The target is tRNA (guanine-N(7)-)-methyltransferase from the FCB group.

Target sequence: MGRPSVGGRPLFVDLQTTGTAVSSSLLIQLDEESDDDPILNLATFFANDHPIEVELGFGKGRFLLDAAQRRPAHNFIGVEVASKYLRLAHGRARRRELQNLRFIHGDAREFVEFFVPAESVHAVHVYFPDPWPKKKHHKRRLIDAGFLSEAWRILQPEGRLWIATDHDEYYEVILEAFESFDQHFDLIEAPWNGVTTNYEDKFVSLGSTIHRHIVAKI

Starting minibinder: SLYFGVNIEEYPPEDRREFWKLYRAYWRAEDEADDSGGEEARRAREEAERAAAQMRALREKAERRNQ

Predicted structure:
Amino acid sequence: MGRPSVGGRPLFVDLQTTGTAVSSSLLIQLDEESDDDPILNLATFFANDHPIEVELGFGKGRFLLDAAQRRPAHNFIGVEVASKYLRLAHGRARRRELQNLRFIHGDAREFVEFFVPAESVHAVHVYFPDPWPKKKHHKRRLIDAGFLSEAWRILQPEGRLWIATDHDEYYEVILEAFESFDQHFDLIEAPWNGVTTNYEDKFVSLGSTIHRHIVAKI
Amino acid sequence: SLYFGVNIEEYPPEDRREFWKLYRAYWRAEDEADDSGGEEARRAREEAERAAAQMRALREKAERRNQ
């Protein structure tokens, strides 16, 4: 059973630009105290039927902002637990006037498990998830077999799960988790270009080996 | 992960809400057990186990319904 990364909800509400003249709020409000069904209809967050892609743990939002700007015919939802990072990425998105991007302040595992319907997203992106290097904290890691099961469920047919990490031990654990999913995912062996060039330059300059794993829902 | 069982999307809507509530209660109790000692930790572990048992019951109900 997954553990929430910061032990909490509630929904972070005060990042929303309140109901003045122009409602350009990119922040999705999750009402976890509602009597309503927690399962969302993700398409209602956008004025179109474009494919929806999700980034879990978007940090400062470099991938998310770049992807939304480069691909206006796709919709993007970012989930981040750190309010500092969410505020930064949200402000940048507003200044760029991006309309195909929405932000959720929350736990990535809870979002996937409780709020996202089956076969509702075209891609799931997990870039540099926290490796929690101390053994006692490994239960906090996002990617495990339970997560892979839920990522498979929420992906539409042929949708892709994109993973990148520079942590060797965690990557080995991730590959082991995939061993139970031979009938659920096909490995995509293609040159990786999911993160912007600026991120690649930064990681190369630090001397890090970047492990990449891309799979498609069968 | 809810582990290998069916997702709450397959539950009746009222059971989805209850499961989510139990999930939050379970992890709150687990955190308390980790942060406490003695009798408080024991009570928190018992609370976590009660929530887990109720979650299992809701899952089993959903699995029977989906047959």

Every structure and binding change described here is a computed prediction, not an observation.

## Round 1: S1E/W20R

What does S1E/W20R do to predicted binding? It reduces it sharply, and like every losing pair, these edits are dropped. The binder's S1 has no steady contact, while W20, on its first helix, lies against target E110, F114 and F115. The variant has no reliable placement, perhaps because a charge suits that aromatic patch poorly.

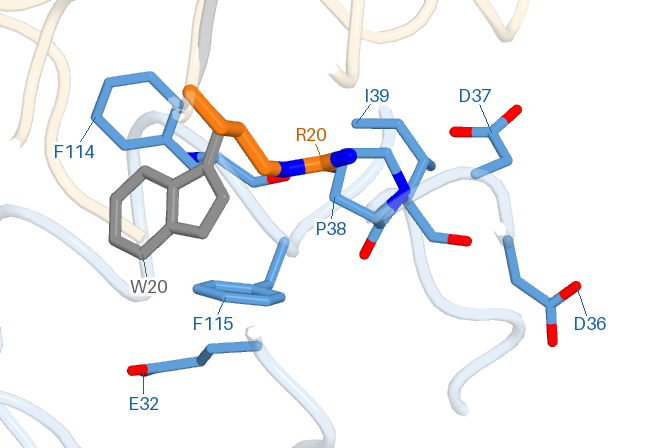
W20R on the earlier pose near target F114 and F115, with the old side chain gray, the new orange and target residues blue. Here and below, any dashes link polar atoms that lie close in one sampled model; the description keeps to bonds found in a majority of the models.

## Round 2: R17Q/E30R

Does R17Q/E30R outperform the starting design? No, it is predicted to underperform. Binder R17 touches target D35 and D36, whereas binder E30 has no steady partner. The pose becomes uncertain, possibly because glutamine offers that acidic loop no positive charge.

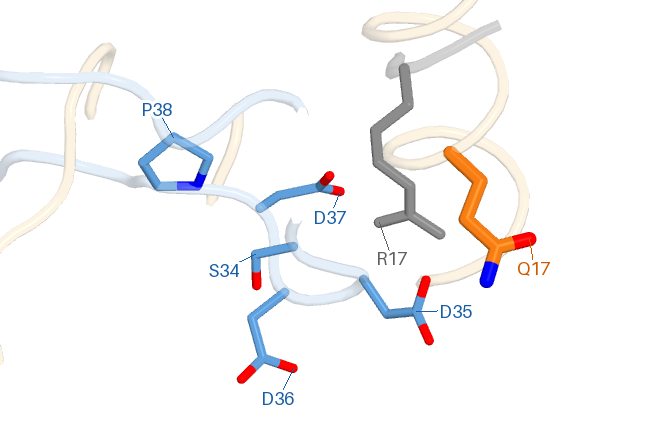
R17Q beside target D35, D36 and D37.

## Round 3: R16E/D34N

What would you expect from R16E/D34N? Expect much weaker binding. Binder R16 and D34 form salt bridges with target D37 and K139, respectively. Reversing one charge and removing the other plausibly explains why no dependable pose remains.

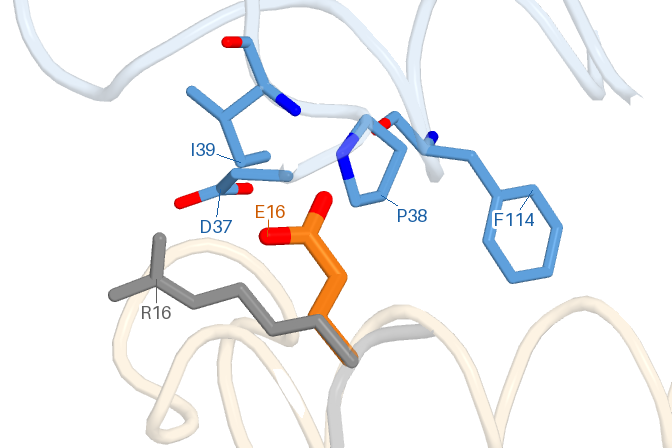
R16E on the earlier pose, near target D37 and P38.

## Round 4: V6I/E10Q

Suppose we make V6I/E10Q: is the binder poorer? No, it is predicted to be better, and both edits carry forward. In the binder's opening loop, V6 has no steady contact, but I6 reaches target E113 and F114, and its backbone hydrogen-bonds to target E150. Position 10 stays unengaged. The larger hydrophobic side chain may explain the gain, although the pose also shifts and binder N7 trades contacts.

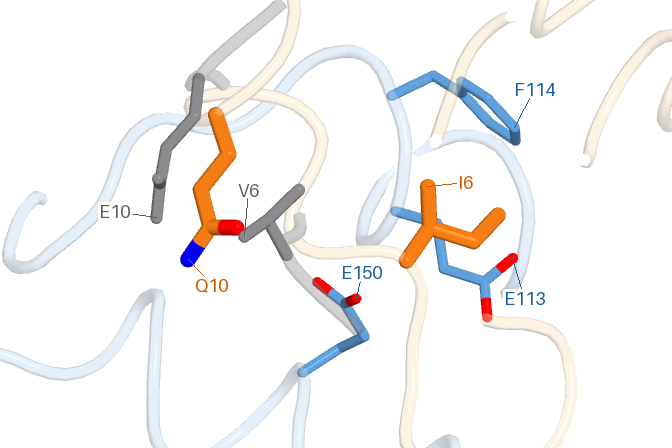
V6I/E10Q with target E113, F114 and E150, the old binder overlaid on the new pose.

## Round 5: I8A/R17T

How would you describe the impact of I8A/R17T? Strongly negative, by prediction. Binder I8 rests against target I39 and F114, and binder R17 hydrogen-bonds to the target backbone at S34 and D36. The shorter replacements probably cannot reach as far, and the variant cannot be placed with confidence.

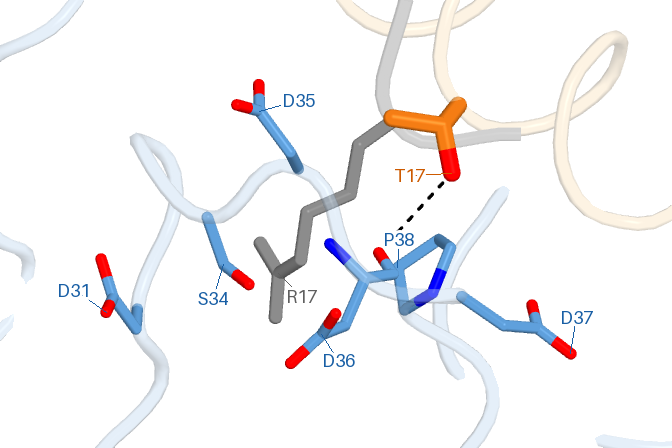
R17T beside target S34, D35 and D36.

## Round 6: E9H/R28K

What is the consequence of E9H/R28K? Reduced predicted binding. Binder E9 touches target I39, P117 and A118 and forms a salt bridge with R153. In a shifted pose, H9 instead hydrogen-bonds to target R153 and the E113 backbone, perhaps a poor exchange for a charge pair. Binder K28 also loses the contact R28 makes with target V6.

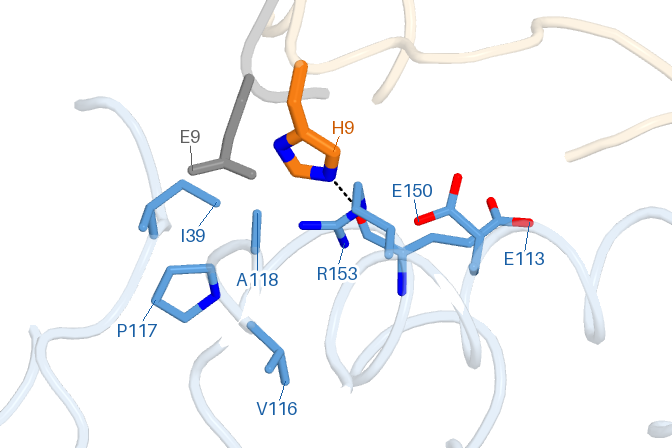
E9H among target E113, A118 and R153.

## Round 7: E9G/D31E

Does E9G/D31E beat the best design so far? No, it is predicted to fall far short, with no settled pose. Glycine cannot reproduce binder E9's salt bridge. Binder D31 pairs with target R140, and glutamate keeps that charge, so E9G is the likelier cause, though the added length at 31 could matter.

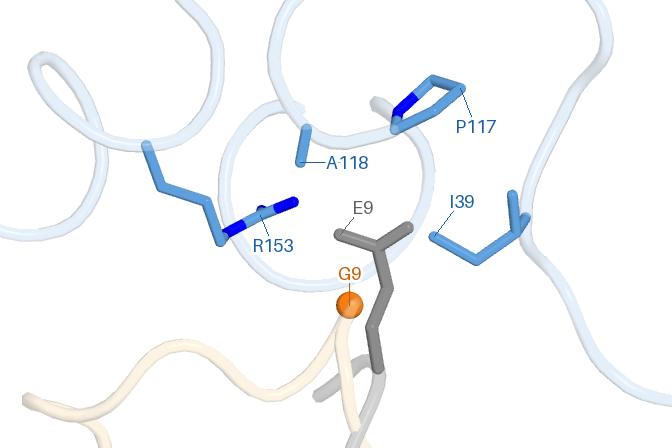
E9G near target I39, P117, A118 and R153.

## Round 8: Y3L/R16M

What should we expect of Y3L/R16M? Expect binding to weaken greatly. Binder Y3 only grazes target A145 and G146, while binder R16 lies along target D37, P38 and I39. Methionine is long but cannot pair with D37's charge, which may be why the placement turns uncertain.

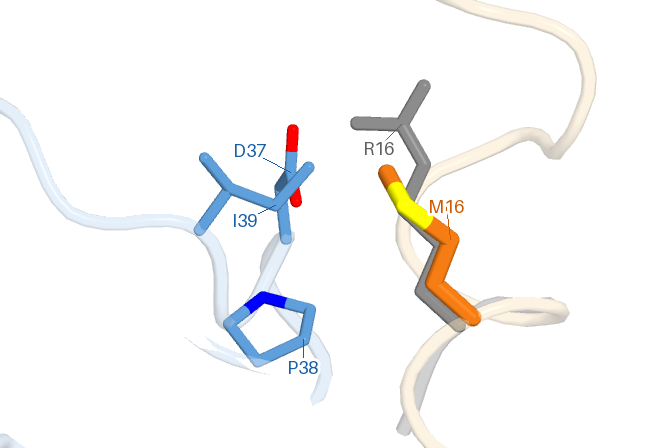
R16M on the earlier pose, beside target D37, P38 and I39.

## Round 9: E30D/D34Y

With E30D/D34Y in place, would this be a poorer binder? Yes, a far poorer one in the prediction. Both binder positions engage target K139, E30 through its backbone and D34 through a salt bridge. The variant finds no convincing pose, possibly because bulky, neutral tyrosine replaces the lysine's acidic partner.

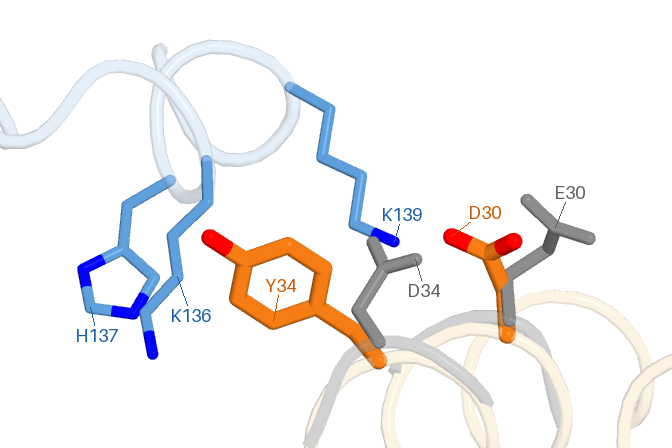
E30D/D34Y on the earlier pose, near target K136, H137 and K139.

## Round 10: G5P/E9A

How does G5P/E9A affect modelled binding? Very negatively, leaving no trustworthy pose. Binder G5 merely brushes target G146, S149 and E150, and proline would restrict the loop there. Alanine removes binder E9's link to target R153. Every replacement of E9 so far accompanies a loss, suggesting that its carboxylate matters.

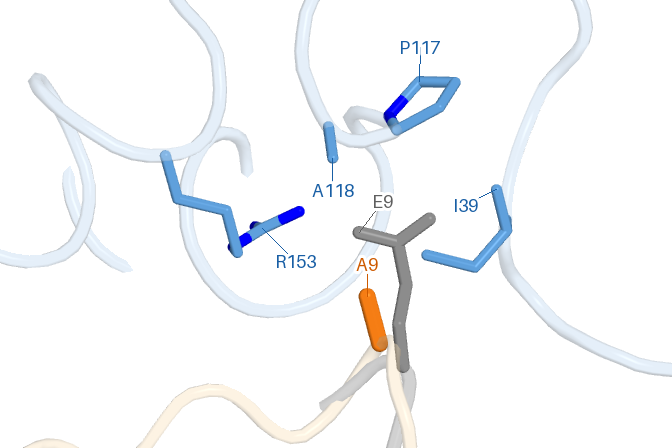
E9A near target P117, A118 and R153.

## Round 11: W20L/W27R

How would you sum up W20L/W27R? Predicted binding is greatly reduced. Binder W20 contacts target L11, E110, F114 and F115, and binder W27 contacts target R3 and K139. The variant sits differently, with its L20 just skimming target L30 and its R27 pairing with target E110. That new charge pair may favor a less useful arrangement.

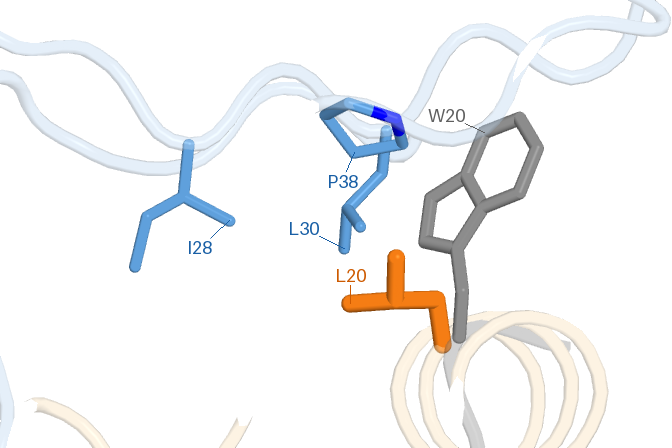
W20L near target I28, L30 and P38, the old binder overlaid on the new pose.

## Round 12: P13H/W20I

Is P13H/W20I an improvement on the best design so far? No, it is predicted to do much worse. Binder P13 lightly touches target D37 from the start of the helix, and binder W20 covers the target's aromatic patch. No reliable pose survives. Proline may help start the helix, or isoleucine's branching may fit poorly, but the two effects cannot be separated.

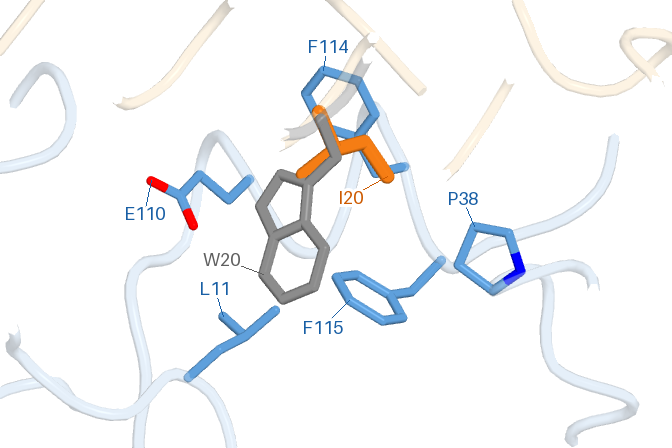
W20I on the earlier pose, near target E110, F114 and F115.

## Round 13: F4M/I8W

What would you anticipate from F4M/I8W? Expect weaker binding. Binder M4 keeps F4's contact with target A145, but W8 gives up I8's packing against target I39 and F114 and only grazes E113. Binder I6 loses its contacts too, suggesting that tryptophan is too bulky for this loop's fit.

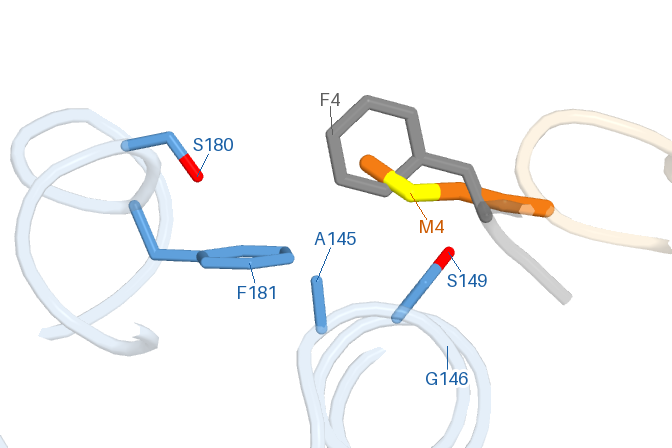
F4M near target A145, G146 and S149.

## Round 14: I8V/Y23F

Suppose we try I8V/Y23F: does predicted binding suffer? Yes, severely, and the pose is in doubt. Binder Y23 lies against target P4, E113 and F114 and hydrogen-bonds to E113. Phenylalanine lacks its hydroxyl, while valine at binder position 8 offers target I39 and F114 one carbon fewer. Either small deletion could be responsible.

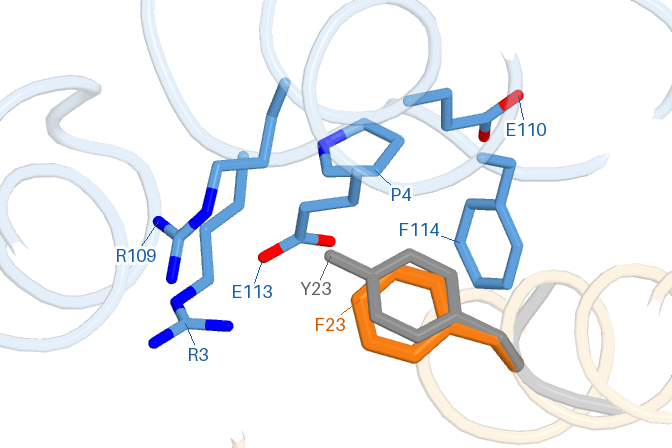
Y23F on the earlier pose, near target P4, E113 and F114.

## Round 15: G5P/W20L

What impact does G5P/W20L have? A strongly positive one on predicted binding, and both edits carry forward. Binder P5 settles against target S149, which G5 only brushes, and may stiffen the loop. Binder L20 keeps target F114 and F115 while giving up W20's contacts with L11 and E110.

Neither edit can take sole credit. Each loses heavily with a different partner, which casts suspicion on E9A and W27R and shows that position 20 does not require tryptophan.

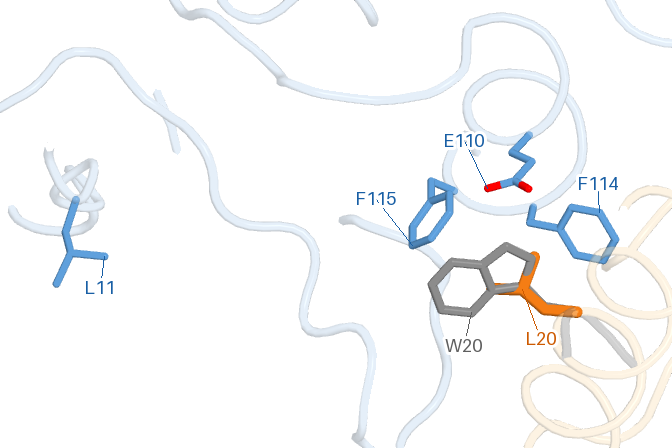
W20L with target L11, E110, F114 and F115.

## Round 16: N7L/R24K

What does N7L/R24K mean for predicted binding? It is reduced. The backbone of binder N7 hydrogen-bonds to target E150, and binder R24 forms salt bridges with target E32 and E110. In a different pose, L7 lies along target F114 through P117, while K24 hydrogen-bonds to the target backbone at D31, S34 and D36. These contacts apparently fail to compensate for those lost.

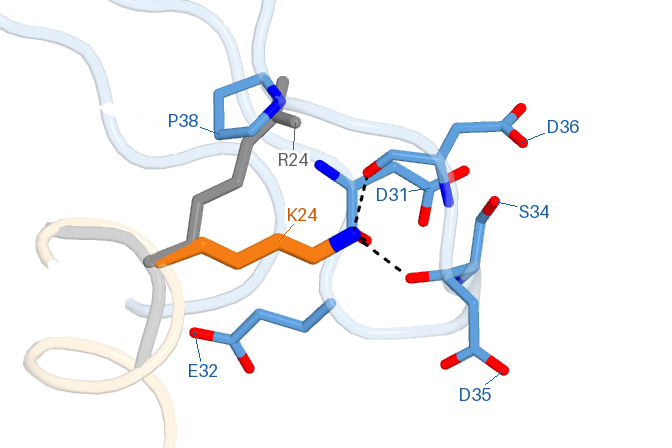
R24K near target D31, E32, S34 and D36, the old binder overlaid on the new pose.

## What the target wants

The best design overall carries G5P/V6I/E10Q/W20L and is predicted to bind far better than the start, with a confidently modelled interface.

Final sequence: SLYFPINIEQYPPEDRREFLKLYRAYWRAEDEADDSGGEEARRAREEAERAAAQMRALREKAERRNQ

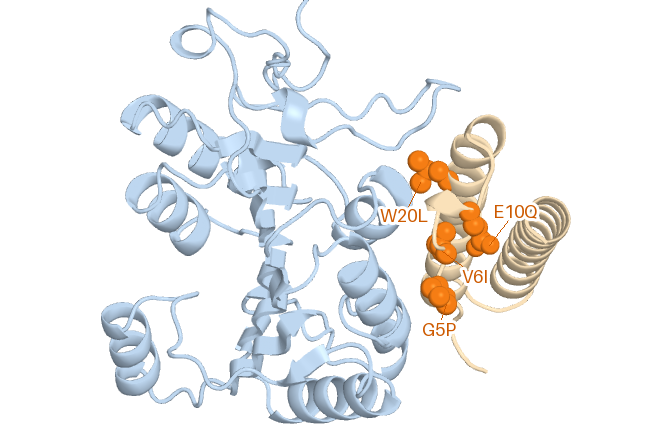
The final complex, with the target pale blue, the binder pale orange and the G5P/V6I/E10Q/W20L side chains as orange spheres.

The predictions favor hydrophobic cover around target I39, F114 and F115, supplied by binder I6, I8, F19, L20 and Y23. The tyrosine also hydrogen-bonds to target E113, and proline at binder position 5 meets target S149.

Around that core, they favor complementary charges. Binder R16, R17, K21 and R24 face the target's acidic loop, with R24 also reaching target E110. Binder E9 pairs with target R153, binder E30 and D34 with target K139, and binder D31 with target R140.

Because the edits come in pairs, lessons about single positions remain inferences. Still, the predictions argue against removing the binder's charges at 9, 16, 17 or 34, resizing I8, dropping Y23's hydroxyl, or placing arginine at 20 or 27.